Biochemist: The target is the UPF0251 protein SAMN04489757_1733 from Eubacteriales: MPRNVKPRMVCSEFKHKVFTSEENQKEYITISVDELEAIRLCDLEGIEQEEAAKRMEISRGTFQRILYSARKKAAKALCEGKGVRIEGGNYIISRGHCRCKPRCKNCSKI

The starting minibinder is: PSEETRRAYRQLMEMKDRVDAVLDGDEPAPAVKDEATALFKGMSDAALAVVRSELETLIEFLEELMRRQQ

This is the structural model for those sequences.
């Protein structure tokens, strides 16, 4: 039996869930919602991993594992010309309690 | 989905939990990496079709953790 997996806090729903490759409309890489949130916080918003992990309410170690997986999936999709589907993951939407800095575009109150 | 596919997903999720246990200091990285590698090597083509990429990523992540410890 797996251990209880702590849900990850995600600032808001992602509106765009499917990205299609013109060259390959049959193969998709699935990036989970919590994985994309890790990329958004660290790589798009430039938030340090310790602070990003706090926003997602997970340990820094768990954040690092999720980010590592997310980056590999994104790189694979781009380098191999595959589409991306955003779905799944163990997450909860924060409903405006996100502590994002003013630069964050995805806070539910913006 | 086949029972083999369901088992493969379950095994992947369990391995993710064990990697998190490594990160929490509850399990040793070399032991979990060896088990993940054995799991990978023992899986059929059908099982790998559903979990290969993610399982390979977990193994690579464990290898990177072990490199940092040296």
């Amino acid at each position: 039996m797996p251990r209880n997996v702590k849900p990850r806090m995600v600032c808001s729903e992602f509106k765009h869930k499917v990205f299609t490759s013109e060259e390959n409309q049959k193969e998709y890489i699935t990036i989970s919602v919590d994985e994309l949130e890790a990329i958004r916080l660290c790589d798009l918003e430039g938030i340090e991993q310790e602070e990003a992990a706090k926003r997602m309410e997970i340990s820094r170690g768990t954040f690092q594992r999720i980010l590592y997986s997310a980056r590999k999936k994104a790189a694979k999709a781009l380098c191999e010309g595959k589409g991306v589907r955003i779905e799944g993951g163990n997450y909860i939407i924060s409903r405006g309690h996100c502590r994002c800095k003013p630069r964050c575009k995805n806070c539910s109150k913006i | 989905p086949s029972e083999e596919t369901r088992r493969a997903y379950r095994q992947l999720m369990e391995m993710k939990d064990r990697v998190d246990a490594v990160l929490d200091g509850d399990e040793p990285a070399p032991a979990v990496k060896d088990e993940a590698t054995a799991l990978f090597k023992g899986m059929s083509d059908a099982a790998l079709a559903v979990v290969r990429s993610e399982l390979e990523t977990l193994i690579e992540f464990l290898e990177e953790l072990m490199r940092r410890q040296q």

Structural biologist: All the structures and binding effects we discuss are computed predictions, not measurements.

Biochemist: What does D20→E + E60→W do to the binder?

Structural biologist: Predicted affinity falls sharply. Originally, D20 in helix 1 touches target T62 and forms a salt bridge with R65, while E60 in helix 3 pairs with target K72. Tryptophan cannot supply that charge, and glutamate may be too long, but the variant has no reliable placement to show which matters.

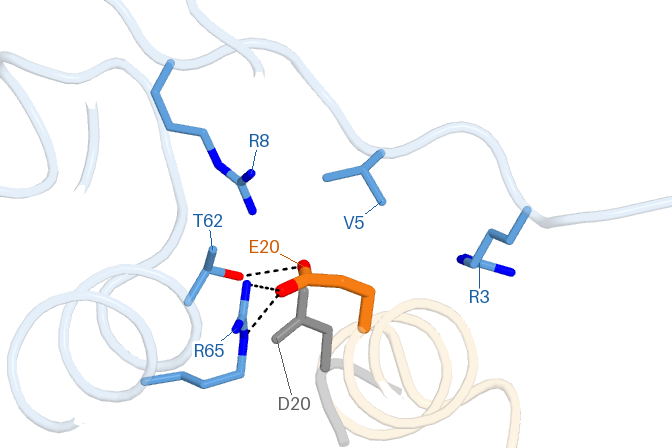
D20→E near target R3, V5, R8, T62 and R65, with the old side chain gray, the new one orange and target residues blue. Throughout, dashed lines are the polar contacts of just the one model drawn; only those that persist from model to model count as bonds in the text.

Biochemist: How about Y9→E + T57→I?

Structural biologist: Predicted affinity rises, making this the best design so far. In helix 3, T57 rests against target Y68 and S69; isoleucine also reaches K72 and K73, plausibly suiting their hydrocarbon stems. Position 9 in helix 1 has no lasting contact either way, though it may contribute. Both mutations carry forward.

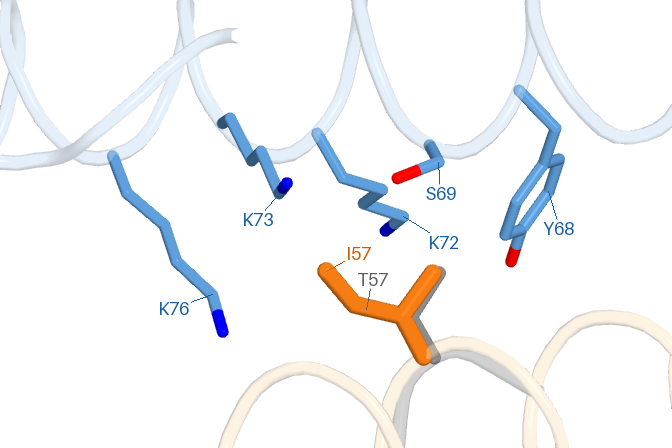
T57→I with target Y68, S69, K72, K73 and K76.

Biochemist: And K33→L + I57→F?

Structural biologist: It is far inferior by the score, and its binding position is uncertain. K33 in helix 2 has no steady partner to lose, so I suspect the rigid ring fits poorly where I57 meets the target helix.

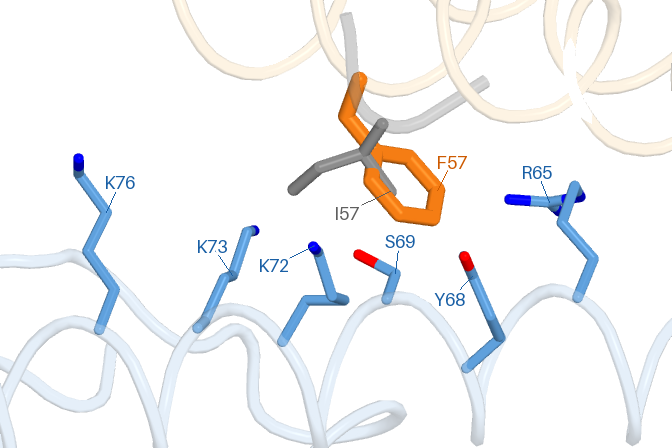
I57→F with target R65, Y68, S69, K72, K73 and K76.

Biochemist: What happens with M13→G?

Structural biologist: Predicted affinity hardly moves, so M13 stays. Neither residue at this helix 1 position consistently touches the target, which may explain the tolerance.

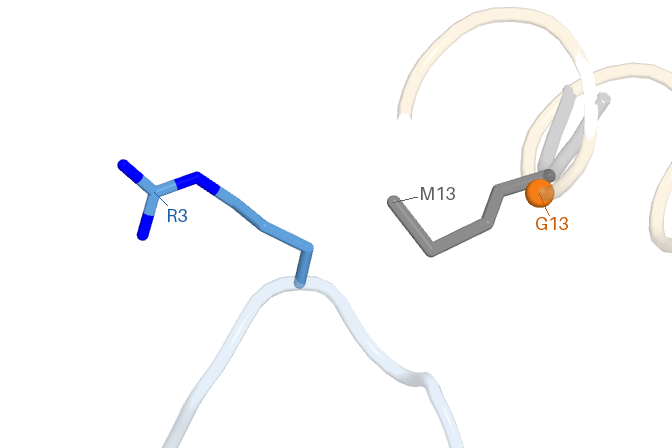
M13→G beside target R3.

Biochemist: What about D20→Q + I57→Q + F61→D?

Structural biologist: Predicted affinity falls steeply, and no dependable complex emerges. Binder position 20 loses the charge that pairs with target R65, and position 57 turns polar. In helix 3, a small acid replaces the F61 ring lying against target Q64, R65 and Y68. Any of these could be responsible.

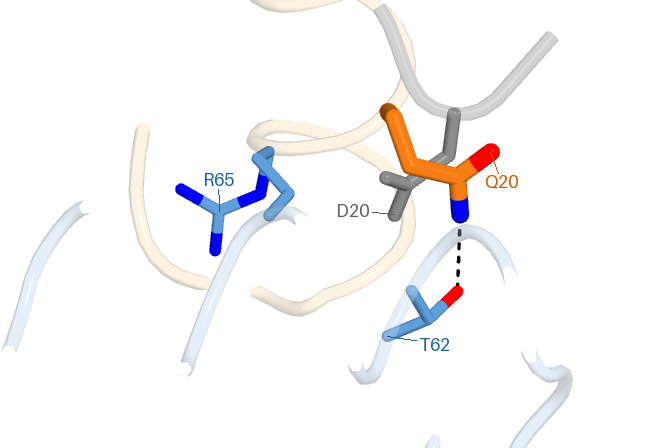
D20→Q with target T62 and R65.

Biochemist: How does L23→A fare?

Structural biologist: It is far superior by the score and becomes the best design so far. Both side chains touch target G61 from helix 1. With alanine, binder D24 gains hydrogen bonds to target S59 and the G61 backbone, and binder D20 regains packing against target R65. My inference is that the smaller residue lets its polar neighbours settle closer.

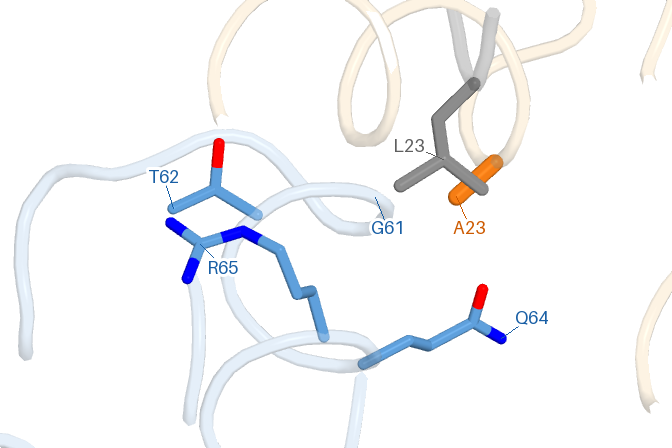
L23→A with target G61, T62, Q64 and R65.

Biochemist: Where does D17→E + V19→Y lead?

Structural biologist: To a large fall in predicted affinity. In helix 1, position 17 shifts from target R3 to V5, and tyrosine meets target R65 as valine does. Over in helix 3, E64 loses target Y68. The bulky ring might disturb the seating, but neither mutation is isolated.

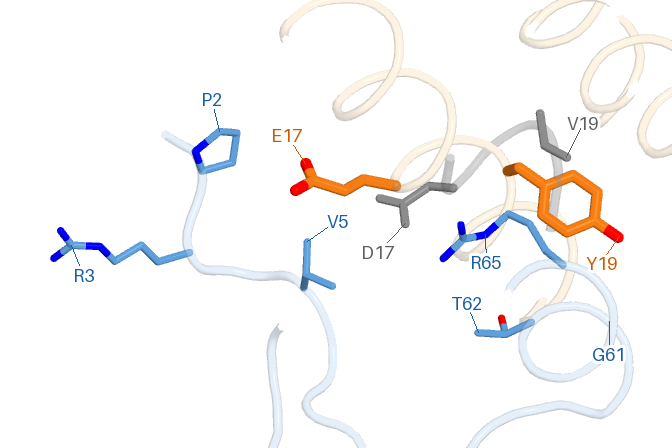
D17→E + V19→Y with target P2, R3, V5, G61, T62 and R65.

Biochemist: And D17→W + E54→D + I57→W?

Structural biologist: That variant is greatly inferior by the score. W17 trades target R3 for P2 and V5. In helix 3, the salt bridge from E54 to target K73 dwindles to a glancing contact with aspartate. W57 touches target K72 and K73 but gives up Y68 and S69, and binder E64 also loses Y68. Tryptophan may be too large there, although the causes are entangled.

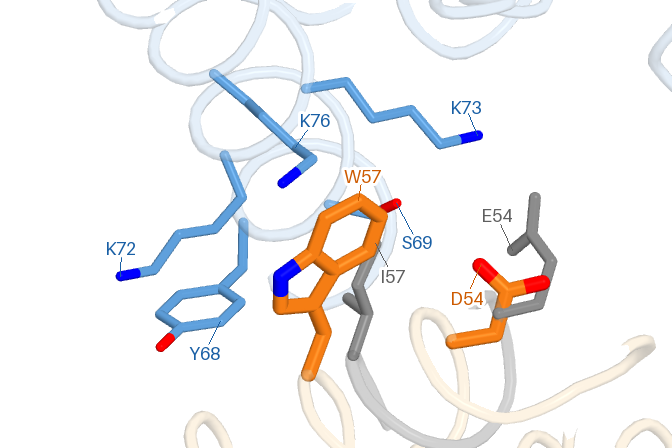
I57→W + E54→D with target Y68, S69, K72, K73 and K76.

Biochemist: What does E64→N do?

Structural biologist: Predicted affinity falls. Asparagine replaces packing against target Y68 with a hydrogen bond, and binder E60 bonds to Y68 too. Binder D20 gains a salt bridge to target R8 but loses its hydrogen bond to T62 and packing against R65, while binder I57 loses target K73. The new polar contacts apparently do not repay those losses.

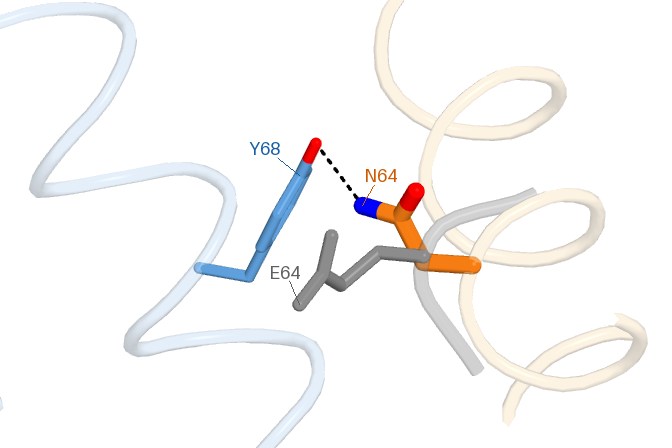
E64→N beside target Y68.

Biochemist: How about K16→D + D20→Y + F61→K?

Structural biologist: Predicted affinity falls a long way, with no trustworthy bound arrangement. All three original residues touch target R65. An acid at 16 in helix 1 might seem a better partner for arginine, but removing the D20 salt bridge and replacing the F61 ring with a positive charge probably outweighs any benefit.

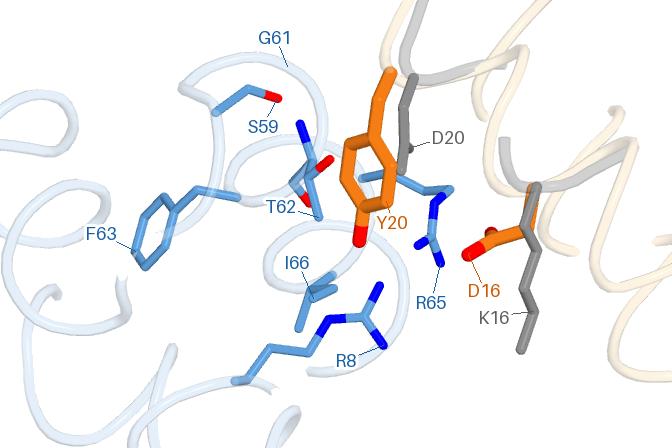
D20→Y + K16→D, laid onto the earlier design's pose, with target residues including R8, T62 and R65.

Biochemist: What about K16→Q + I57→V?

Structural biologist: By the score, it is much inferior. Q16 still touches target R65 and removes a like-charge pairing, and binder M13 picks up target R3. V57 keeps target Y68 and S69 but loses K73. Valine's shorter reach is a plausible cause, though losing K16 may also matter.

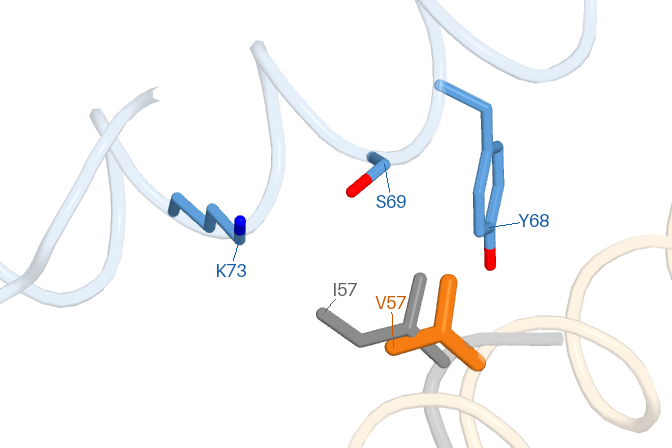
I57→V with target Y68, S69 and K73.

Biochemist: And K16→W + D24→W + F61→E?

Structural biologist: Predicted affinity falls heavily, and the binder cannot be placed with confidence. In helix 1, tryptophan cannot mimic D24 in accepting hydrogen bonds from target S59 and G61. The other mutations alter the packing around target R65, so the blame may be shared.

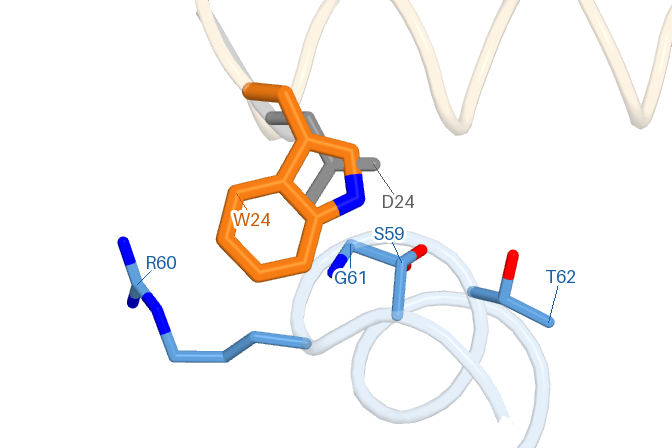
D24→W, laid onto the earlier design's pose, with target S59, R60, G61 and T62.

Biochemist: What comes of D17→Q + A36→V + E54→D?

Structural biologist: Predicted affinity is about level, and none of these is kept. Position 17 moves from target R3 to V5, while position 36 in helix 2 has no regular contact before or after. D54 retains the salt bridge to target K73, so the shorter acid can reach in this setting.

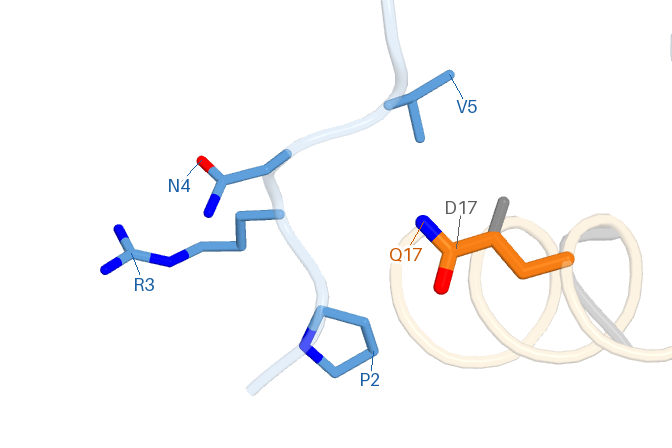
D17→Q with target P2, R3, N4 and V5.

Biochemist: How does A23→P compare?

Structural biologist: It is far inferior by the score. Position 23 loses target G61, and the hydrogen bonds from binder D20 and D24 to target T62, S59 and G61 disappear, despite new contacts with target R3, V5 and R8. Proline lacks a backbone amide hydrogen and probably distorts this end of helix 1.

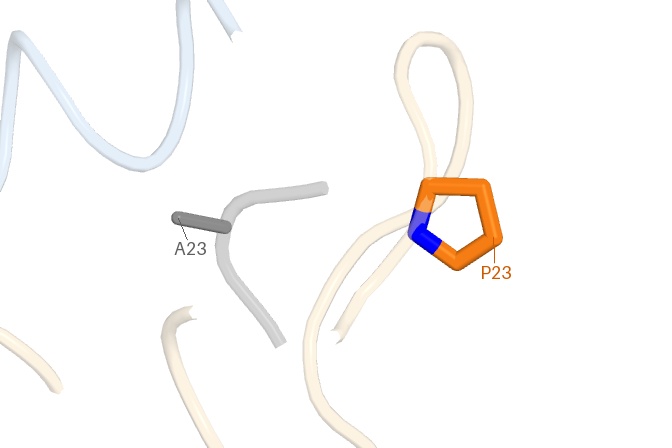
A23→P, with the old binder laid onto the new pose and no target residue near enough to draw.

Biochemist: What about D26→E + K41→E + S53→L?

Structural biologist: Predicted affinity rises, and all three carry forward. None of the old residues has a steady target contact. Now E26, in a loop, forms a salt bridge with target R3, and L53 in helix 3 nestles against target I29 and K76. Binder A21 and D24 also engage R3, and binder I57 regains target K72. E41 in helix 2 still has no partner on the target. Longer reach at 26 and hydrophobic surface at 53 could both help.

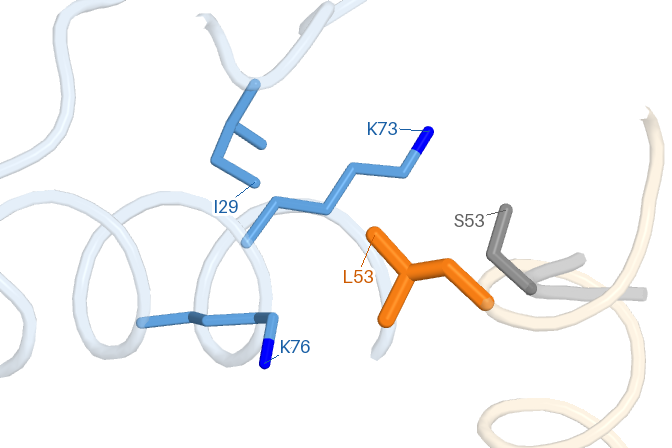
S53→L with target I29, K73 and K76.

Biochemist: And E4→A + D17→Q + E64→M?

Structural biologist: Predicted affinity is essentially unchanged, so the best design so far stands. Position 4 in helix 1 stays off the interface. Q17 leans on target V5, which D17 only grazes, while binder A21 loses target R3. Methionine lies against target Y68 as glutamate does, suggesting that packing matters more than charge at 64.

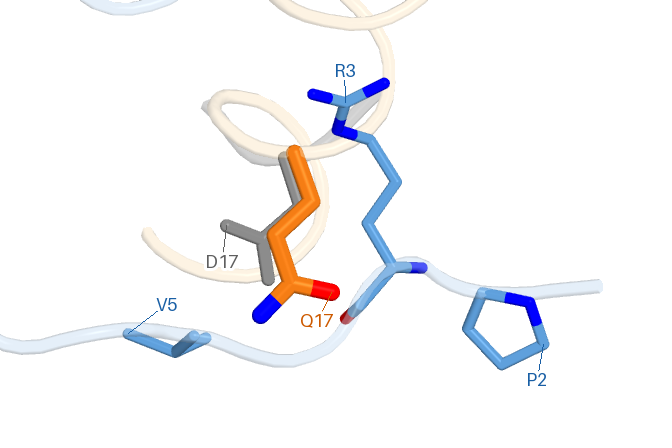
D17→Q with target P2, R3 and V5.

Biochemist: Which design is best overall?

Structural biologist: The one carrying Y9→E + L23→A + D26→E + K41→E + S53→L + T57→I. It is far superior to the start by the score, with a confidently predicted interface.

Its sequence is: PSEETRRAERQLMEMKDRVDAVADGEEPAPAVKDEATALFEGMSDAALAVVRLELEILIEFLEELMRRQQ

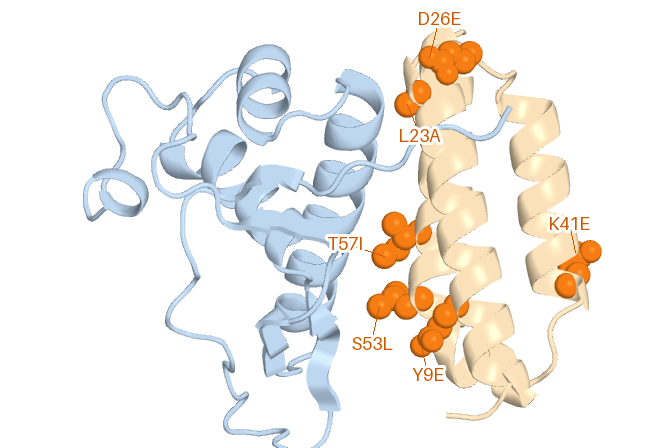
The final complex, with the target pale blue, the binder pale orange and side chains that differ from the start as orange spheres.

Biochemist: So what does this target want from a binder?

Structural biologist: Along binder helix 1, the predictions favor a small alanine at 23 against target G61, the clearest single gain. It is flanked by acids: D20 for target T62 and R65, and D24 for target S59, G61 and R3, with binder E26 also reaching R3.

Along helix 3, they favor hydrophobic side chains: L53 against target I29 and K76, I57 against target Y68, S69, K72 and K73, and aromatic F61 across target Q64, R65 and Y68. Acids at binder 54 and 60 pair with target K73 and K72, and a long side chain at 64 covers target Y68.

They disfavor proline at binder 23 and asparagine at 64. Replacing D20 or D24, charging position 61, or making 57 aromatic, polar or shorter also looks unfavorable, though that evidence comes only from combined mutations.